# Designing a minibinder against Bgt-51539

A leucine on a surface loop sits in the middle of this site on Bgt-51539, a protein of the wheat powdery mildew fungus, Blumeria graminis f. sp. tritici. The starting binder, a 67-residue helical protein, lays its first two helices around it. All structures and binding effects here are computed, and none has been measured.

Target sequence: MKICREWAKAHLNWTYEDWTSVLWTDETWVEDGRHSREWVTRSTSQEYNADCVGEKSKNRVGWMFWGCFAGPDKGHCLFWEKEWGSINSQKYCEKIVTLIDGMVSMRPWLSVMQDNAPAHTAAITMDDVIQRLIQPIFWPTNSPDLNPIEAVWNRMKDHIQRHHPNLGCGKQQTQDSLRDSVKEAWDSVSSEDLVRLIQGMPARCQAVVDADGGPT

Starting binder: RLSRRERRAARRAELRRLKDELEARHRRNGTDAKSVITRVFGSLRENPHSPDLAALDRAIRRLKRAL

Here is the predicted structure of the unmutated complex.
Amino acid sequence: MKICREWAKAHLNWTYEDWTSVLWTDETWVEDGRHSREWVTRSTSQEYNADCVGEKSKNRVGWMFWGCFAGPDKGHCLFWEKEWGSINSQKYCEKIVTLIDGMVSMRPWLSVMQDNAPAHTAAITMDDVIQRLIQPIFWPTNSPDLNPIEAVWNRMKDHIQRHHPNLGCGKQQTQDSLRDSVKEAWDSVSSEDLVRLIQGMPARCQAVVDADGGPT
Amino acid sequence: RLSRRERRAARRAELRRLKDELEARHRRNGTDAKSVITRVFGSLRENPHSPDLAALDRAIRRLKRAL
Repeated sequence: MKICREWAKAHLNWTYEDWTSVLWTDETWVEDGRHSREWVTRSTSQEYNADCVGEKSKNRVGWMFWGCFAGPDKGHCLFWEKEWGSINSQKYCEKIVTLIDGMVSMRPWLSVMQDNAPAHTAAITMDDVIQRLIQPIFWPTNSPDLNPIEAVWNRMKDHIQRHHPNLGCGKQQTQDSLRDSVKEAWDSVSSEDLVRLIQGMPARCQAVVDADGGPT
Repeated sequence: RLSRRERRAARRAELRRLKDELEARHRRNGTDAKSVITRVFGSLRENPHSPDLAALDRAIRRLKRAL
């Protein structure tokens, strides 16, 4: 909470141009609407991940989804394939850092936000990021209130609920149908939506400061 | 007339170019560029507010001297 407030205070003077120079990234666990309606970030899901992917969820259908955006522009997105296993630092570098590298190469002014998941902070990952000239932003632990991509997840959830309220029950069909629905929802997020989120960053930071580092 | 973003982008593009040249020279010489790259770019990462133009210019000078 204090480190989240200190981060917010340090960024109160950032301009719109500064905020649009950030590539916001995040992972979220997506499951069908029969069990849970809440999408979860990796930083807020430590206990939830154990419940989500454990033996208790044998019949549940879900995707680990990674997405990113900078200013008005969506970046790449990625569904974590089951054959890749758990996210570890080697796979994160192979599958996600390479996508980030491509985007930063085209827009070299970008700094990259990623949360402090173990795969992101591993020495191998940090070295790969440095060698690619990817400029990371320090991100305070447990700070979902500061990350504008959370609002993107909420908008995608709303889209799915409106357009696909009756997702099927068959495990293989539901997996493919959920994947398609998530991609459609991602594609439905507009540049205008993203601009509004970025324009709100100063107020978001101020709200965190005003709440003494608590939730906004 | 260049915005702060455009000035930062130009400097980061120059850093990428110098990094590629440094790596190419070290490959030819059988030496290790990795430590120089880590020191120069690692120090840029330490700034929680993104490095300012002066910091980027210092990094460019350090890479040029290492060539």

That leucine is the target's Leu133. The binder's first helix extends toward target Trp109 and Glu17, while its second helix and the following loop run past target Gln131 and Pro136. Substitutions always refer to the binder, and each design is compared with the template, the best design so far.

## The second helix and its neighbours

Arg45Phe + Glu46Arg + Ser50Ile is predicted to be helpful and becomes the template. Phe45 keeps the arginine's contacts with target Met126 and Pro136 and adds Val129 and Ile130. Ile50 trades a hydrogen bond to target Ser111 for packing on Trp14, while position 46 has no lasting contact before or after. Better coverage of nonpolar surface is a plausible cause, though no single substitution can take the credit.

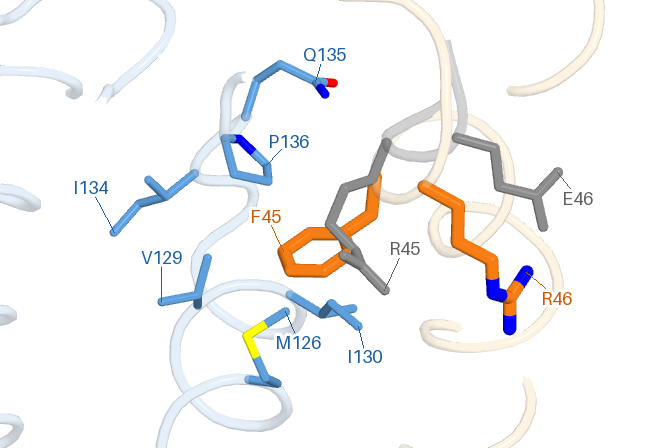
Arg45Phe and Glu46Arg near target Met126, Ile130 and Pro136, with old side chains gray, new ones orange and target residues blue. Dashes in these pictures mark polar contacts in a single prediction; some don't hold up in repeat predictions, and the text doesn't count them.

With Arg4Tyr + Leu44Pro, computed binding goes down sharply, and no reliable complex emerges. Arg4 forms a salt bridge with target Asp18, whereas Leu44 only grazes target Gln135. Proline lacks a backbone NH and may distort the second helix, but the pair does not isolate that effect.

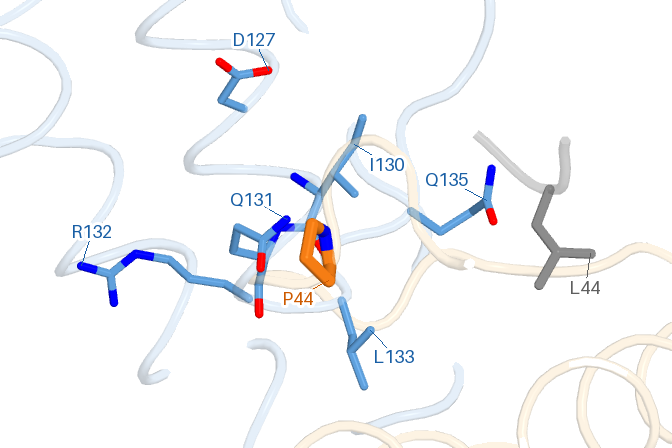
Leu44Pro near target Leu133 and Gln135, with the variant overlaid on the earlier pose.

Phe41Arg + Phe45Tyr ranks lower, with an uncertain binding mode. In the template, Phe41 rests on target Ile130 and Leu133, and Phe45 covers the adjoining nonpolar patch. A charge and a hydroxyl are probably costly to bury there.

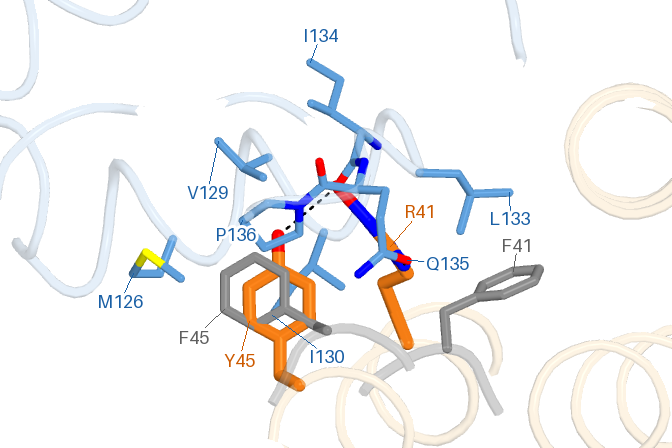
Phe41Arg and Phe45Tyr beside target Met126, Ile130, Leu133 and Pro136.

## Around the target's Glu17 and Gln131

For Arg5Tyr + Lys19Phe, the predicted effect is strongly negative, and the binder's placement becomes unclear. Arg5 hydrogen-bonds to target Glu17 and Thr20 and lies against Trp109. Lys19 donates a hydrogen bond to the backbone of target Gln131 and packs on Leu133. Rigid rings likely cannot reproduce this mix of reach, packing and polar bonding.

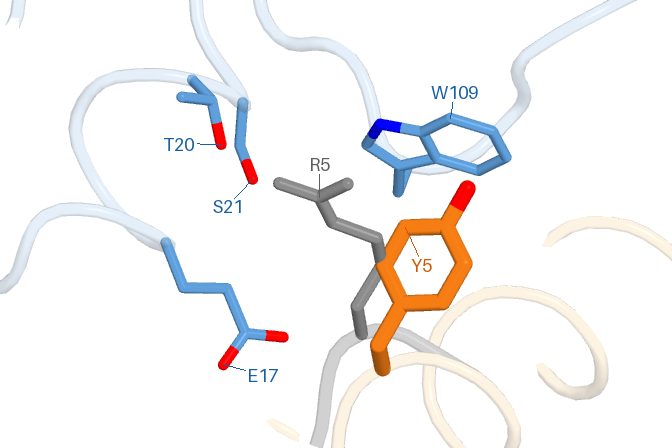
Arg5Tyr near target Glu17, Thr20, Ser21 and Trp109, with the variant overlaid on the earlier pose.

Leu15Phe + Lys34Arg + Phe41Leu is predicted to be harmful. Leu15 and Phe41 both border target Leu133, and Lys34 lies against target Gln131. Resizing two neighbours of the central leucine may spoil the fit, but there is no dependable model of the complex to check.

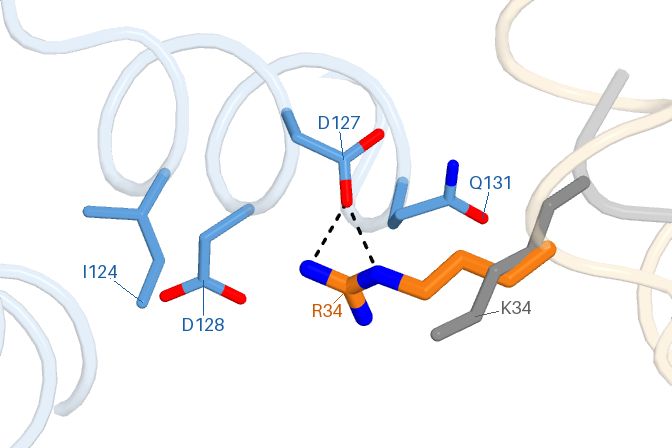
Lys34Arg near target Ile124, Asp127, Asp128 and Gln131.

## The loop after the second helix

Pro48Gly ranks higher and is carried forward. The proline makes no stable target contact, while glycine comes lightly against target Pro136 and Phe138. Binder Phe45 also gains target Leu133, although binder Arg8 leaves target Trp109. Glycine's flexibility and free backbone NH may let the loop settle closer to the target's strand.

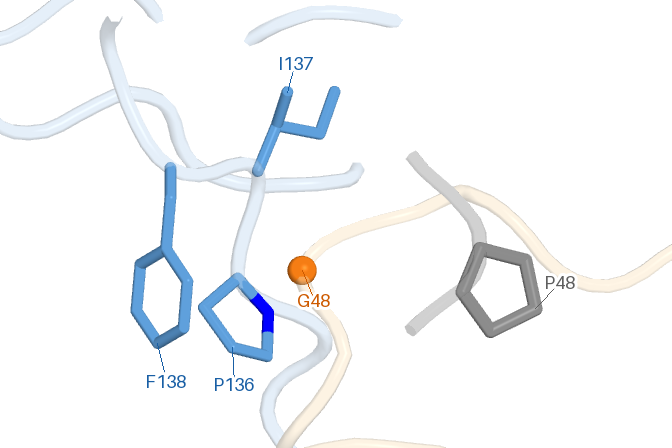
Pro48Gly beside target Pro136, Ile137 and Phe138, with the old binder overlaid on the new pose.

## The target's Gln131 to Leu133 stretch

Leu15Ala + Arg16Glu + Lys19Gln sends computed binding far down and leaves the docking unresolved. In the template, Leu15 packs against target Leu133, Lys19 lies on target Gln131, and Arg16 brushes target Arg132 and its surroundings. Lost packing could be responsible, as could replacing positive charges near the target's backbone carbonyls.

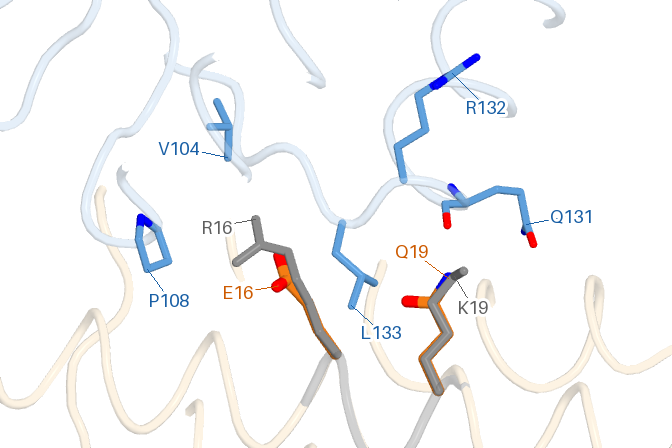
Arg16Glu and Lys19Gln near target Pro108, Gln131, Arg132 and Leu133, with the variant overlaid on the earlier pose.

Phe41Asp is predicted to be very harmful, yielding no trustworthy complex. It replaces the ring on target Ile130 and Leu133 with a short carboxylate, which presumably loses the packing and finds nothing to compensate for shedding its water.

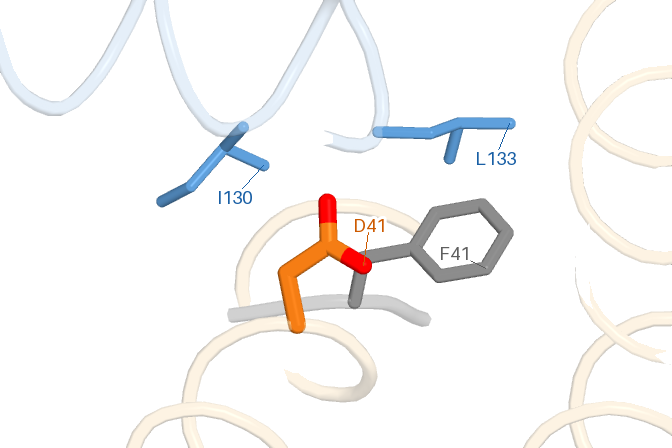
Phe41Asp facing target Ile130 and Leu133.

Lys34Arg alone is predicted to be harmless but no improvement, so the template keeps lysine. Arginine retains the packing and backbone hydrogen bond with target Gln131 and adds a salt bridge to Asp127, while binder Arg5 loses its bond to target Ser21. An extra salt bridge evidently need not pay off. This also suggests that Arg34 is not the problem in the earlier triple substitution.

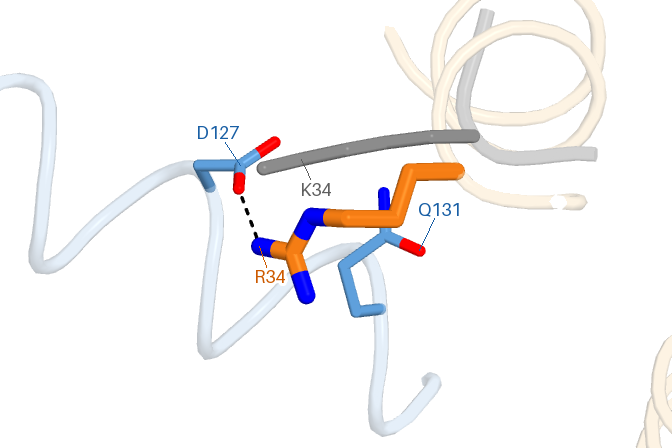
Lys34Arg beside target Asp127 and Gln131.

## The first helix and the central contact

With Arg4Pro + Arg12Met, computed binding goes up, and both join the template. Position 4 gives up its salt bridge with target Asp18 and merely skims Glu17, while Met12 packs on target Pro108 as the arginine does. The contacts do not explain the gain. Proline is often comfortable at the start of a helix, and methionine may suit the nonpolar partner. The dispensable salt bridge also points toward Leu44Pro as the likelier cause of the earlier drop.

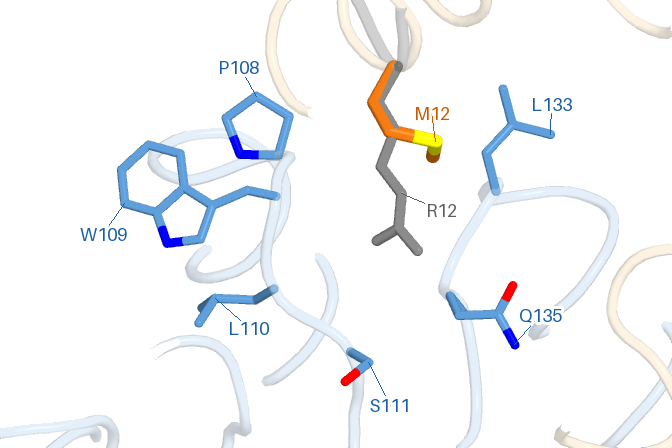
Arg12Met near target Pro108, Trp109, Leu133 and Gln135.

Phe41Trp ranks far lower, without a convincing bound arrangement. Phenylalanine sits against target Leu133, and the larger indole probably does not fit that space. Being hydrophobic seems insufficient here.

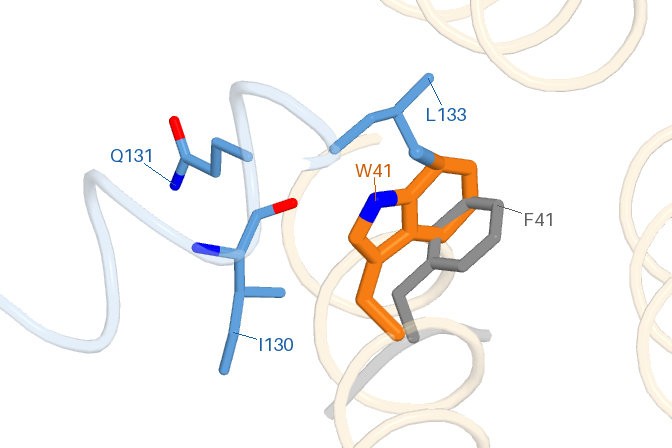
Phe41Trp next to target Ile130, Gln131 and Leu133.

The predicted effect of Arg16Asn + Lys19Tyr + Leu44Arg is heavily negative, and the complex is poorly defined. Arg16 and Lys19 hydrogen-bond to the backbone of target Arg132 and Gln131, respectively, while Leu44 hardly reaches target Gln135. Asparagine may be too short and tyrosine too rigid to keep those bonds, although Arg44 could also contribute.

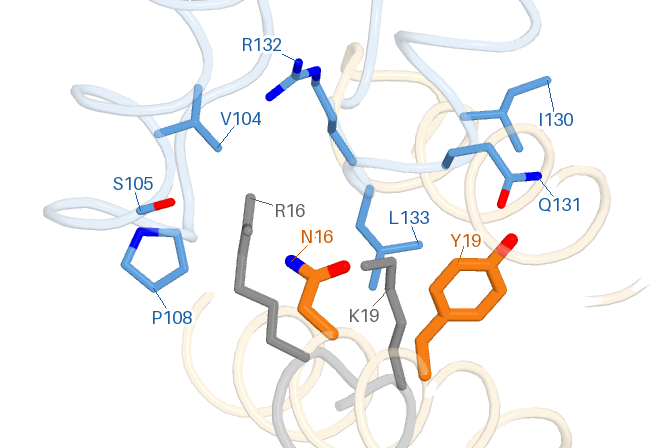
Arg16Asn and Lys19Tyr near target Gln131, Arg132 and Leu133, with the variant overlaid on the earlier pose.

## The edges and centre of the site

Lys34Asp + Ile50Val lowers computed binding. Asp34 loses the backbone hydrogen bond and most of the packing with target Gln131, and binder Ile37 also loses that partner. Val50 keeps target Trp14 and Ile137 but no longer reaches Ser111. Both side chains are shorter, and aspartate may also be repelled by the target's nearby Asp127.

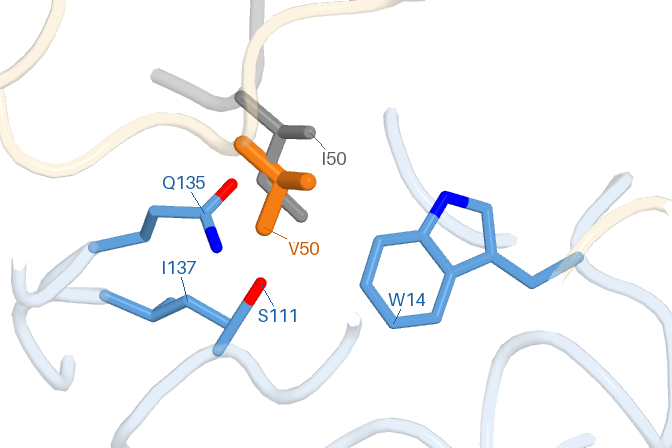
Ile50Val among target Trp14, Ser111, Gln135 and Ile137.

Leu15Val is predicted to be very harmful, and the binder finds no clear position. Leucine only grazes target Leu133, so the contacts alone do not account for a drop this large. Valine is shorter and less suited to helices, so it may disturb the binder's own structure.

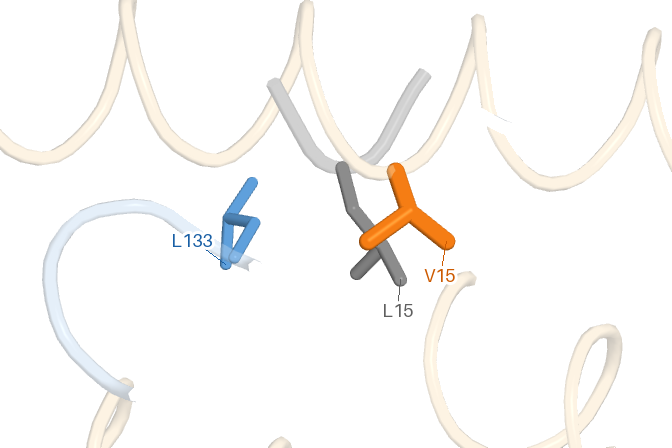
Leu15Val beside target Leu133.

Phe41Leu + His49Thr has a positive predicted effect and becomes the template. Leu41 touches target Ile130 and Leu133 lightly, where phenylalanine packs firmly on the latter. Thr49 turns a glancing contact with target Gln135 into a backbone hydrogen bond, and binder Phe45 gains target Ile130. Leucine is acceptable at 41 in this setting, which casts suspicion on Leu15Phe in the earlier triple, but the gain could come from either substitution.

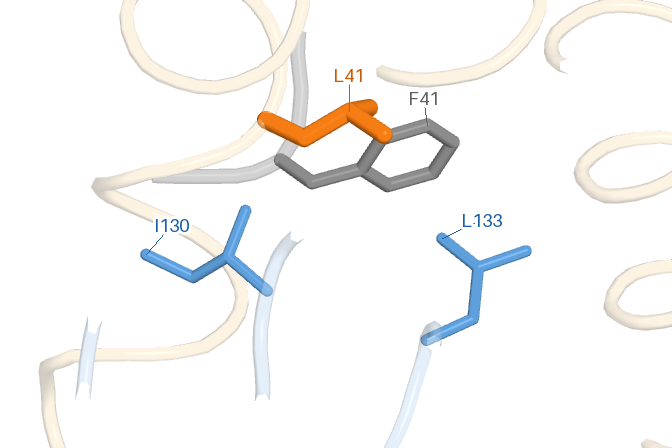
Phe41Leu facing target Ile130 and Leu133.

## The Glu17 patch and the binder's loop

Arg5Gln + Leu44Val ranks much lower. Gln5 keeps target Ser21 and Trp109 but loses arginine's salt bridge and other contacts with Glu17, along with the bond to Thr20. Val44 loses a faint contact with target Gln135, and neighbouring Phe45 comes away from target Ile130, Ile134 and Pro136. Both ends of the interface appear to loosen.

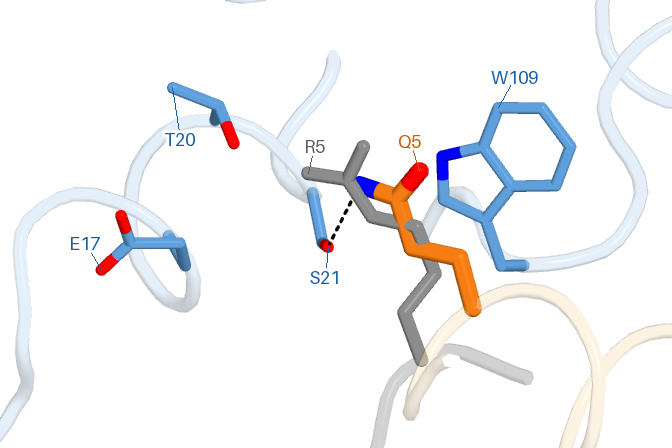
Arg5Gln near target Glu17, Thr20, Ser21 and Trp109.

Asn47Gly + Lys64Arg leaves computed binding about the same and is not kept. Position 47 only brushes target Phe138 either way, and position 64, in the third helix, stays out of the interface. A new backbone hydrogen bond between binder Phe45 and target Gln135 brings no clear benefit.

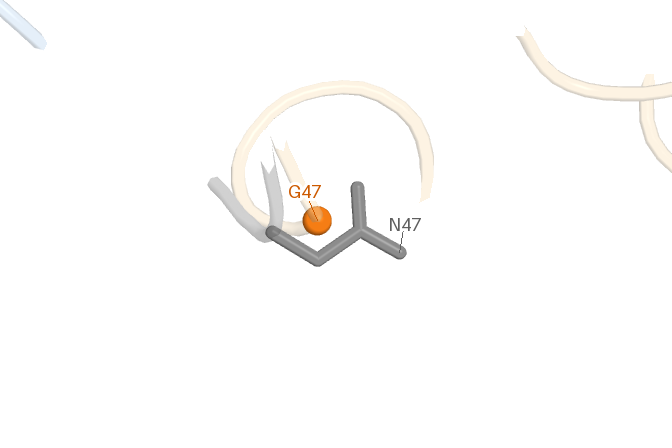
Asn47Gly, with no target residue close enough to be drawn.

## What the target wants

The best design combines Arg4Pro + Arg12Met + Phe41Leu + Arg45Phe + Glu46Arg + Pro48Gly + His49Thr + Ser50Ile. It ranks far higher than the start, and its interface is predicted with confidence.

Final binder: RLSPRERRAARMAELRRLKDELEARHRRNGTDAKSVITRVLGSLFRNGTIPDLAALDRAIRRLKRAL

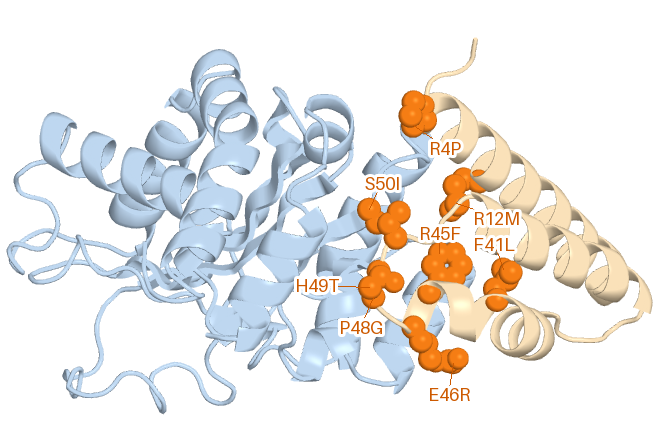
The final complex, with the target pale blue, the binder pale orange and side chains that differ from the start as orange spheres.

The predictions favor nonpolar side chains on the target's hydrophobic surfaces: Phe45 across Ile130, Leu133 and Pro136, Ile50 on Trp14 and Ile137, and Met12 on Pro108. They also favor a binder loop that bonds through backbone atoms, with Gly48 pairing with target Phe138 and Thr49 with target Gln135.

Long, positive side chains suit the polar parts. Arg5 engages target Glu17, Thr20 and Ser21, Arg16 and Lys19 reach the backbone of target Arg132 and Gln131, and lysine or arginine serves at 34. In the final model, Arg46 also forms a salt bridge with target Asp127. Most of these preferences come from combined substitutions, so individual contributions remain uncertain.

The clearest single-position lessons lie beside target Leu133, where the predictions favor keeping leucine at 15 and avoiding aspartate or tryptophan at 41. Leucine or phenylalanine is acceptable at 41. More tentatively, they argue against replacing Leu44, putting an acid at 34, or exchanging Arg5, Arg16 or Lys19 for shorter or aromatic side chains.